Client: The target is a bacterial DUF1844 domain-containing protein: MTDDKKAHTEDAGGKPQTSGSPPLPTINFATFIFSLNSSALVQLGMMEDPMTGQKTKNLPMAKQTIDVISMLEEKTRGNLDGDEAAMIKNILYDLRILYVKEKG

The starting nanobody, numbered sequentially, is: EVQLVESGGGVVQPGGSLRLSCAASGFTLSYIAISWVRQAPGKGPEWVSWITGITGGAFYADSVKGRFTISRDNSKNTLYLQMNSLRPEDTALYYCATDLFLFGFFGSSSQGTLVTVSS

The predicted pose of the binder on its target:
């Protein structure tokens, strides 16, 4: 049997890194954009890839990720609160500068 | 090796203040977005605040707006969270994170810094 009968207590002071099924974070626009931004930064070589521990550039993938964020900004215009709108604008500005820098 | 080391937690009464630090080594904080995340016992992670890299825009969860301030000192490669007007519901393990997948796990620090707000 591959099914483990893990303790399903949510009250035990478990940490995010427990090996069981940890509670999942709440998803909202800000956390989603943060995740995409982090992926782009790894692809730009600004942070280590968490899977390999290495900094490697994948500029085609970084461009694609930036384009996804740009599409989300366009599709959400008029539907974001002030903080959300400022956040995605700042993220796109930063990533575009870094992309041009890393493209050389 | 990449490390994030949190410090500054402790026990404080409601209405008190604490300043958390997150010292980064093995990489440079310049130009990257970084966040504070907290996790109360038995609950899922909650993004508290984050700051963008180049533009330095600061963003906060509604539960902490007006009370917490995120900042970064690039010369010391260190992130800060100034927490004022602390409440019992702010009790949690606090950690910083730079490289997250929404559905996975998160910054290399497994330690965090514990903040306990109680009378």
């Amino acid at each position: 049997m591959t099914d483990d009968k893990k303790a399903h207590t949510e009250d035990a002071g478990g940490k995010p890194q427990t090996s069981g099924s940890p509670p999942l974070p709440t998803i909202n626009f800000a956390t989603f954009i943060f995740s995409l931004n982090s992926s782009a930064l790894v692809q730009l070589g600004m942070m280590e890839d968490p899977m390999t521990g290495q900094k490697t550039k994948n500029l085609p993938m970084a461009k694609q990720t930036i384009d996804v964020i740009s599409m989300l900004e366009e599709k959400t215009r008029g539907n974001l609160d002030g903080d959300e709108a400022a956040m995605i604008k700042n993220i796109l500005y930063d990533l575009r500068i870094l992309y041009v820098k890393e493209k050389g | 090796e990449v490390q994030l080391v949190e410090s500054g937690g402790g026990v404080v009464q409601p209405g008190g203040s604490l300043r958390l630090s997150c010292a980064a080594s093995g990489f440079t904080l310049s130009y990257i977005a970084i966040s504070w995340v907290r996790q109360a016992p038995g609950k899922g992670p909650e993004w508290v605040s984050w700051i963008t890299g180049i533009t330095g825009g600061a963003f906060y969860a509604d539960s902490v707006k007006g009370r917490f301030t995120i900042s970064r000192d690039n010369s010391k490669n260190t992130l800060y969270l100034q927490m004022n007007s602390l409440r019992p519901e702010d009790t949690a393990l606090y950690y910083c994170a730079t490289d997250l997948f929404l559905f996975g796990f998160f910054g290399s620090s497994s330690q965090g810094t514990l903040v306990t707000v109680s009378s």

Consultant: All structures and binding effects here are computed, not measured.

Client: The first mutant has binder substitutions F59→K and T98→M. F59 rests on target A86 and M87; T98 meets target M47 and makes a backbone hydrogen bond with S38. What happens?

Consultant: It ranks far lower than the start, with no reliable pose. Losing the aromatic contact may hurt, but the two effects can't be separated.

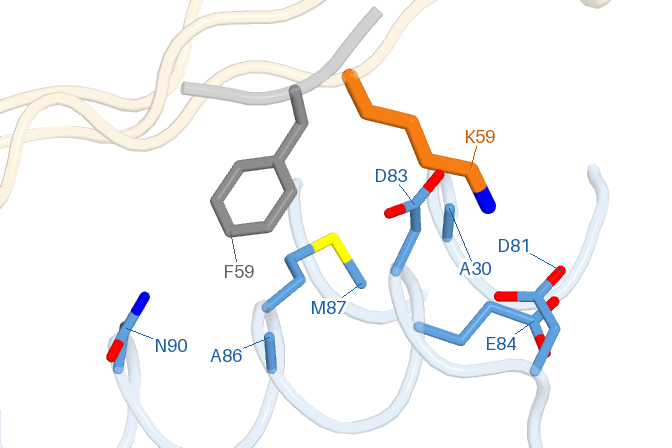
F59→K near target A86 and M87, with the old side chain gray, the new orange and target residues blue. Only one of the repeated predictions is pictured each time, with dashes for its possible hydrogen bonds; the text goes by what most predictions agree on, which may be fewer bonds.

Client: What about S35→R, T52→Q and T55→A? Binder S35 touches target F34, T52 meets target N90 and I91, and T55 hydrogen-bonds to target D94.

Consultant: Predicted affinity is far lower, and the pose is uncertain. Longer side chains may crowd the helices, and alanine lacks threonine's hydroxyl.

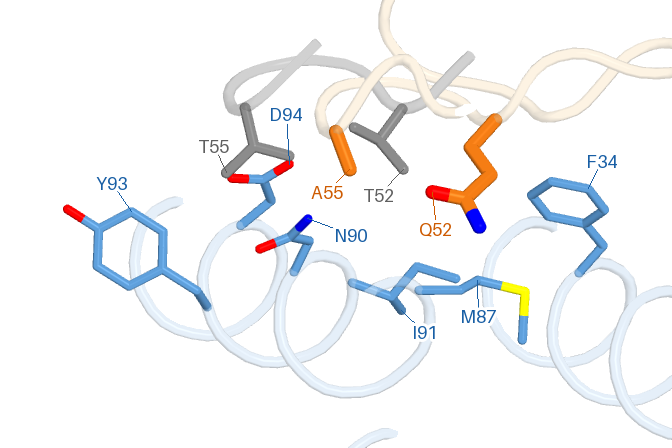
T52→Q and T55→A near target N90, I91 and D94.

Client: And A33→P, I34→L and F105→P? Binder A33 and I34 graze target F34, while F105 has no lasting contact.

Consultant: That comes out behind in the prediction. Without a dependable pose, the contacts can't explain why.

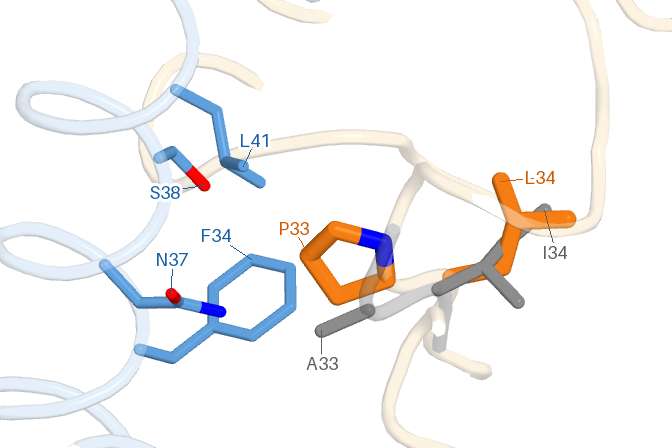
A33→P and I34→L beside target F34, N37 and L41.

Client: Next, I54→N, D99→F and F103→W? I54 lies against target D94, I97 and L98, D99 brushes target S38 and M47, and F103 meets target I27.

Consultant: The mutant is inferior by the score and can't be placed confidently. Polar asparagine may suit the greasy I97 and L98 poorly, though any of the three could be responsible.

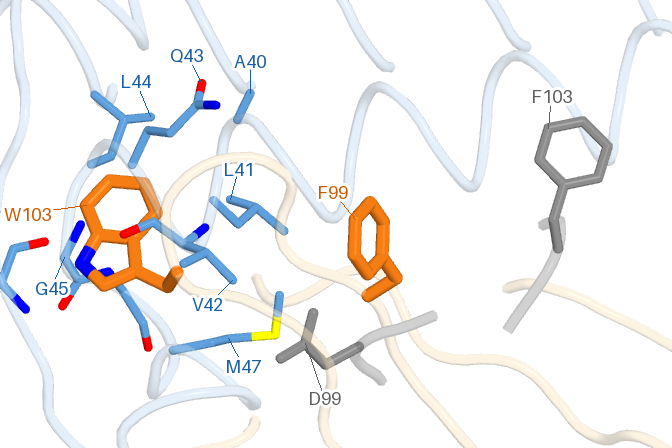
F103→W and D99→F, overlaid on the earlier pose, with target L41, V42 and M47.

Client: How about T52→F alone, where threonine sits against target N90 and I91?

Consultant: It is predicted to be severely damaging, and no clear pose emerges. A ring probably needs more room than this spot offers.

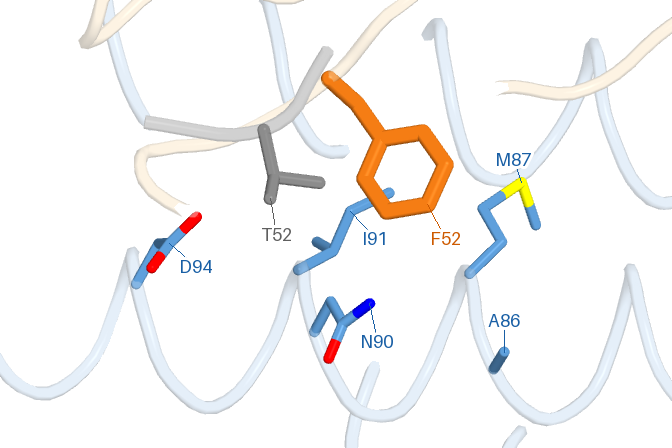
T52→F near target N90 and I91.

Client: What does T98→W do, at the threonine by target S38 and M47?

Consultant: It ranks far higher and becomes the best design so far. Tryptophan keeps the backbone bond and spreads over target S38, L41, V42, M47 and P50. The pose shifts, bringing binder V2 and F27 onto target M47. Covering this largely hydrophobic patch plausibly explains the gain.

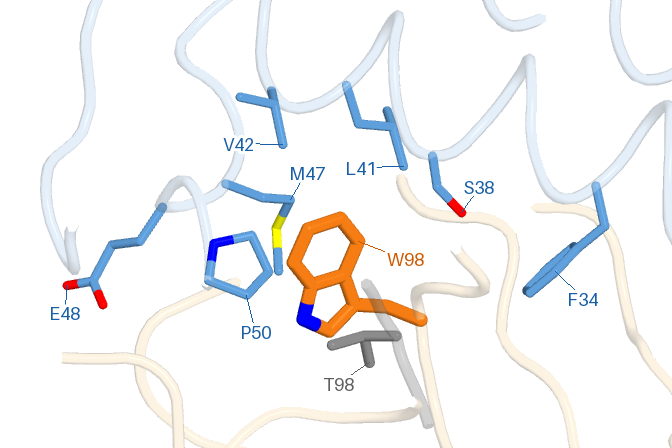
T98→W among target S38, L41, V42, M47 and P50.

Client: Keeping W98, what of I54→R, F101→S and F106→Y? I54 contacts target D94, I97 and L98, F101 covers target S38 and P50, and F106 skims target K15 and P25.

Consultant: Predicted affinity is much lower. R54 loses target L98 and approaches target K101, where like charges probably repel. S101 and Y106 contribute little contact.

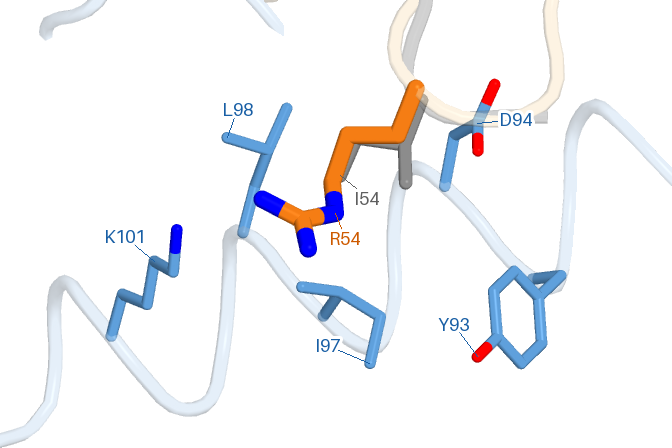
I54→R near target I97, L98 and K101.

Client: And G57→R with F101→G? G57 just reaches target N90, and F101 lies on target S38 and P50.

Consultant: This comes out ahead in the prediction, so both carry forward. R57 leans on target N90, G101 only grazes target L24, and binder Y31 and A33 gain target M46 and F34, respectively. Added reach at 57 or reduced bulk at 101 could be helping.

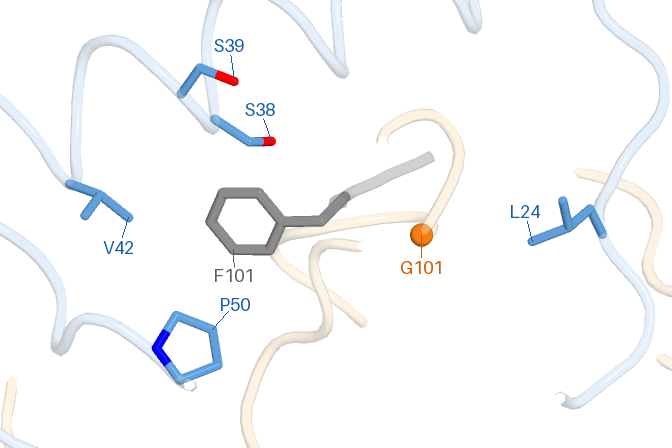
F101→G with target L24, S38 and P50.

Client: What about L100→N and L102→N? Between them, these leucines cover target P25, T31, F34 and S35.

Consultant: The pair ranks far lower, with no trustworthy pose. Burying polar amides in place of leucines is probably costly.

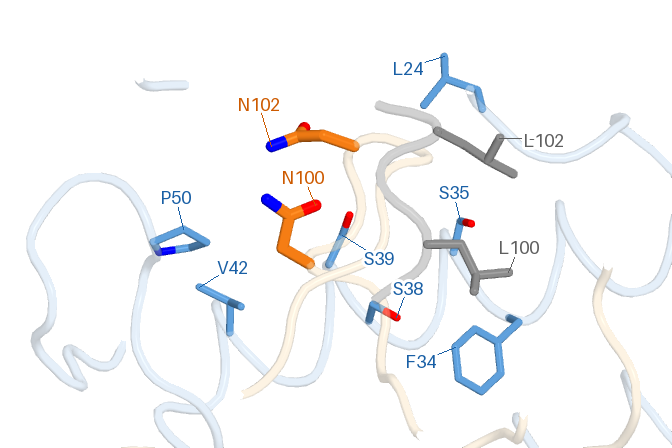
L100→N and L102→N, overlaid on the earlier pose, near target F34 and S35.

Client: Take A33→P, W98→T and F105→G. A33 meets target F34, W98 covers target S38, V42 and M47, and F105 now touches target V42 and P50.

Consultant: Together they are predicted to be very damaging. P33 adds target L41, but T98 keeps only its backbone bond and G105 hardly reaches target P50. Removing both aromatics may uncover that patch, or proline may strain the binder.

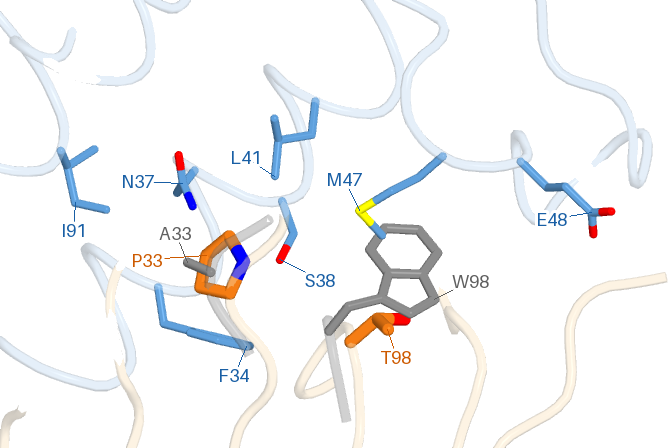
W98→T and A33→P near target F34, L41 and M47.

Client: And I32→Q alone? Binder I32 nestles against target L41, M46 and M47.

Consultant: It falls far behind in the prediction. The pose shifts, leaving glutamine just brushing target L41. This hydrophobic cluster apparently needs a nonpolar partner.

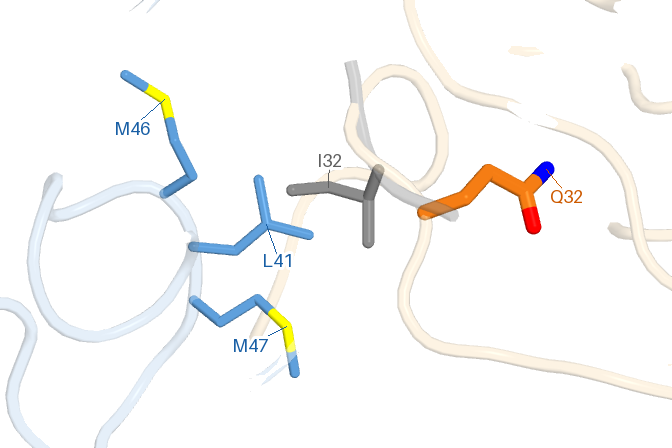
I32→Q beside target L41, M46 and M47.

Client: What about W98→T by itself, taking the ring off target S38, V42 and M47?

Consultant: It is predicted to be tolerated, ranking about level, and W98 stays. Threonine retains the backbone bond and target M47, although binder V2 and F27 lose that methionine. Tryptophan's earlier advantage thus seems to depend on the surrounding sequence.

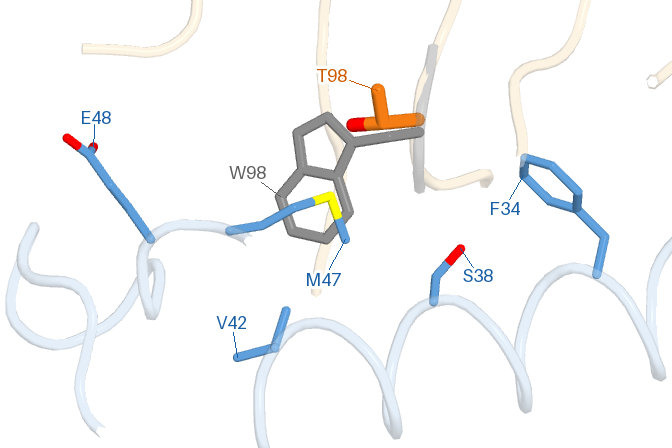
W98→T near target S38, V42 and M47.

Client: How does G53→K fare? The glycine makes a backbone hydrogen bond with target D94.

Consultant: Predicted affinity is far lower, with no settled pose. Although lysine could attract aspartate, this turn probably needs glycine's small size or flexibility.

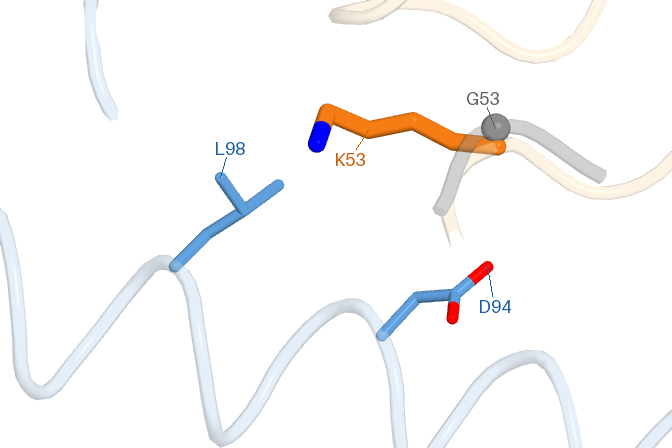
G53→K near target D94 and L98.

Client: And A33→S with T55→H? A33 touches target F34; T55 hydrogen-bonds to target N90 and D94 and rests against Y93.

Consultant: That is far inferior by the score. Histidine keeps target Y93 and a bond to D94, but loses N90 and the backbone bond, while serine only skims target F34. Either loosening could matter.

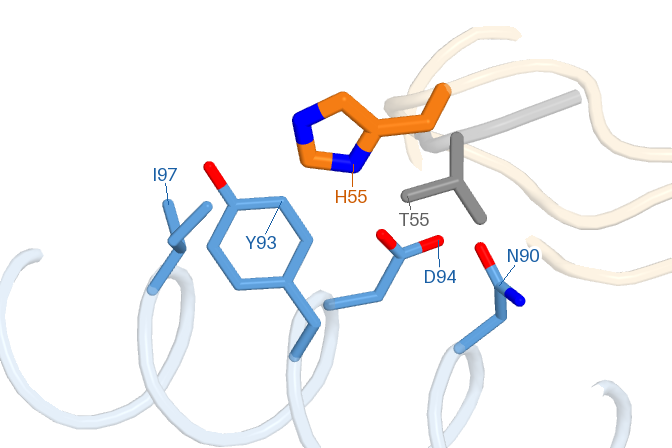
T55→H among target N90, Y93 and D94.

Client: What of R57→F with W98→T? R57 contacts target N90, and W98 target S38, V42 and M47.

Consultant: It ranks lower. F57 meets target A86 and N90, while T98 gives up target V42. Since W98→T alone is about neutral, phenylalanine is the likelier cause, perhaps suiting polar N90 less well.

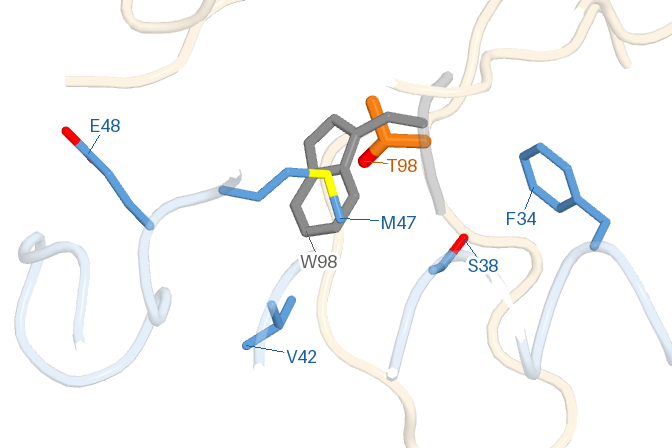
W98→T with target S38, V42 and M47.

Client: How about W50→L, F105→P and G107→R? W50 touches target F34, M87 and I91, F105 touches target V42 and P50, and G107 has no stable partner.

Consultant: The set is predicted to be advantageous and becomes the best design so far. L50 retains target F34 and M87, P105 meets target M51, and R107 lies against target P50, hydrogen-bonding to its backbone. This new hold on the loop may explain the gain, though no substitution is isolated.

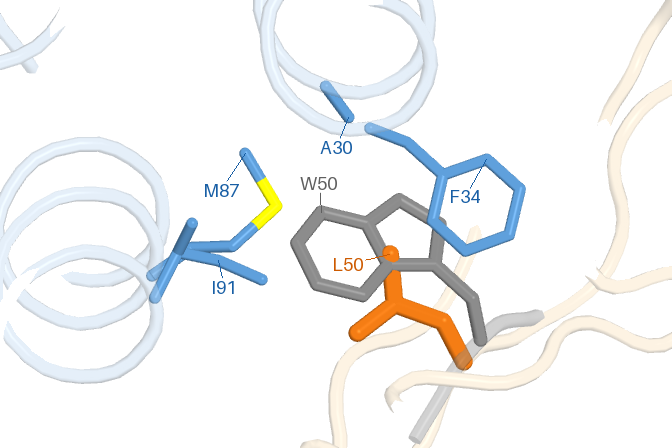
W50→L near target F34, M87 and I91.

Client: From there, T55→S, R57→F and W98→T? T55 engages target N90, Y93 and D94, R57 target N90, and W98 target S38, V42 and M47.

Consultant: The mutant comes out behind in the prediction. Serine keeps the hydrogen bonds but loses target Y93, F57 adds target A86 and M87, and T98 loses target V42. Threonine's methyl may matter, but the other two substitutions already rank lower together without T55→S.

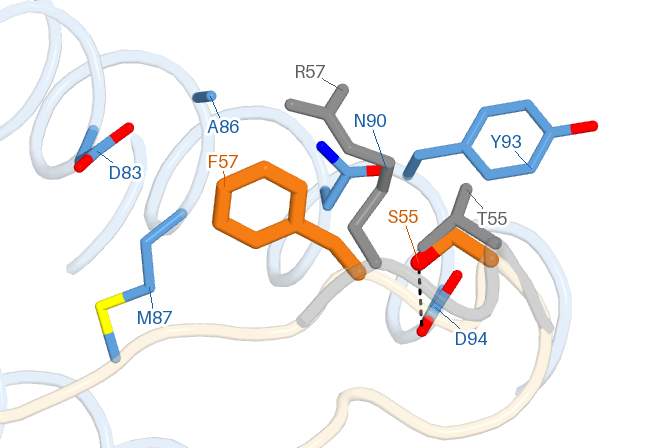
T55→S and R57→F near target A86, N90, Y93 and D94.

Client: Which design is best overall?

Consultant: The one carrying W50→L, G57→R, T98→W, F101→G, F105→P and G107→R. It ranks far higher than the start, with a confidently predicted interface: EVQLVESGGGVVQPGGSLRLSCAASGFTLSYIAISWVRQAPGKGPEWVSLITGITGRAFYADSVKGRFTISRDNSKNTLYLQMNSLRPEDTALYYCAWDLGLFGPFRSSSQGTLVTVSS

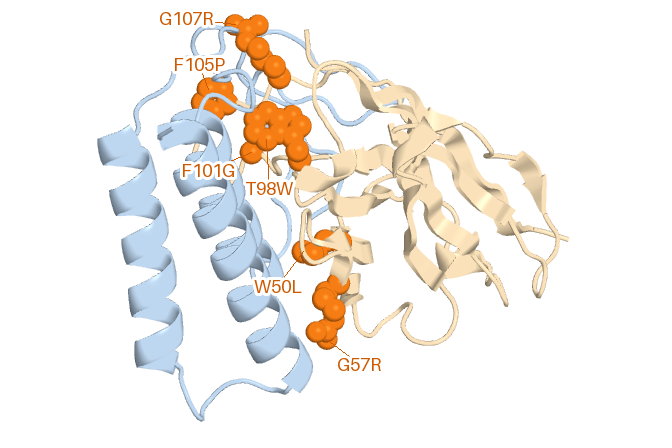
The final complex, with the target pale blue, the binder pale orange and side chains differing from the start as orange spheres.

Client: So what does this target want from a binder?

Consultant: The predictions favor a compact binder loop against target N90 and D94: threonine at 52, glycine at 53, a hydrophobic residue at 54 and a hydrogen-bonding threonine at 55. They also favor nonpolar side chains at binder 32, facing target L41, M46 and M47, and at binder 100 and 102, around target F34 and S35.

Tryptophan at binder 98 suits target V42 and M47, though threonine does about as well in one background. Arginines at binder 57 and 107 reach target N90 and P50, but like L50, G101 and P105, they are supported only in combination.

The predictions argue against bulk at binder 52 or 53 and a polar residue at 32. Less directly, from combined substitutions, they disfavor making both 100 and 102 polar or placing a positive charge at 54, beside target K101.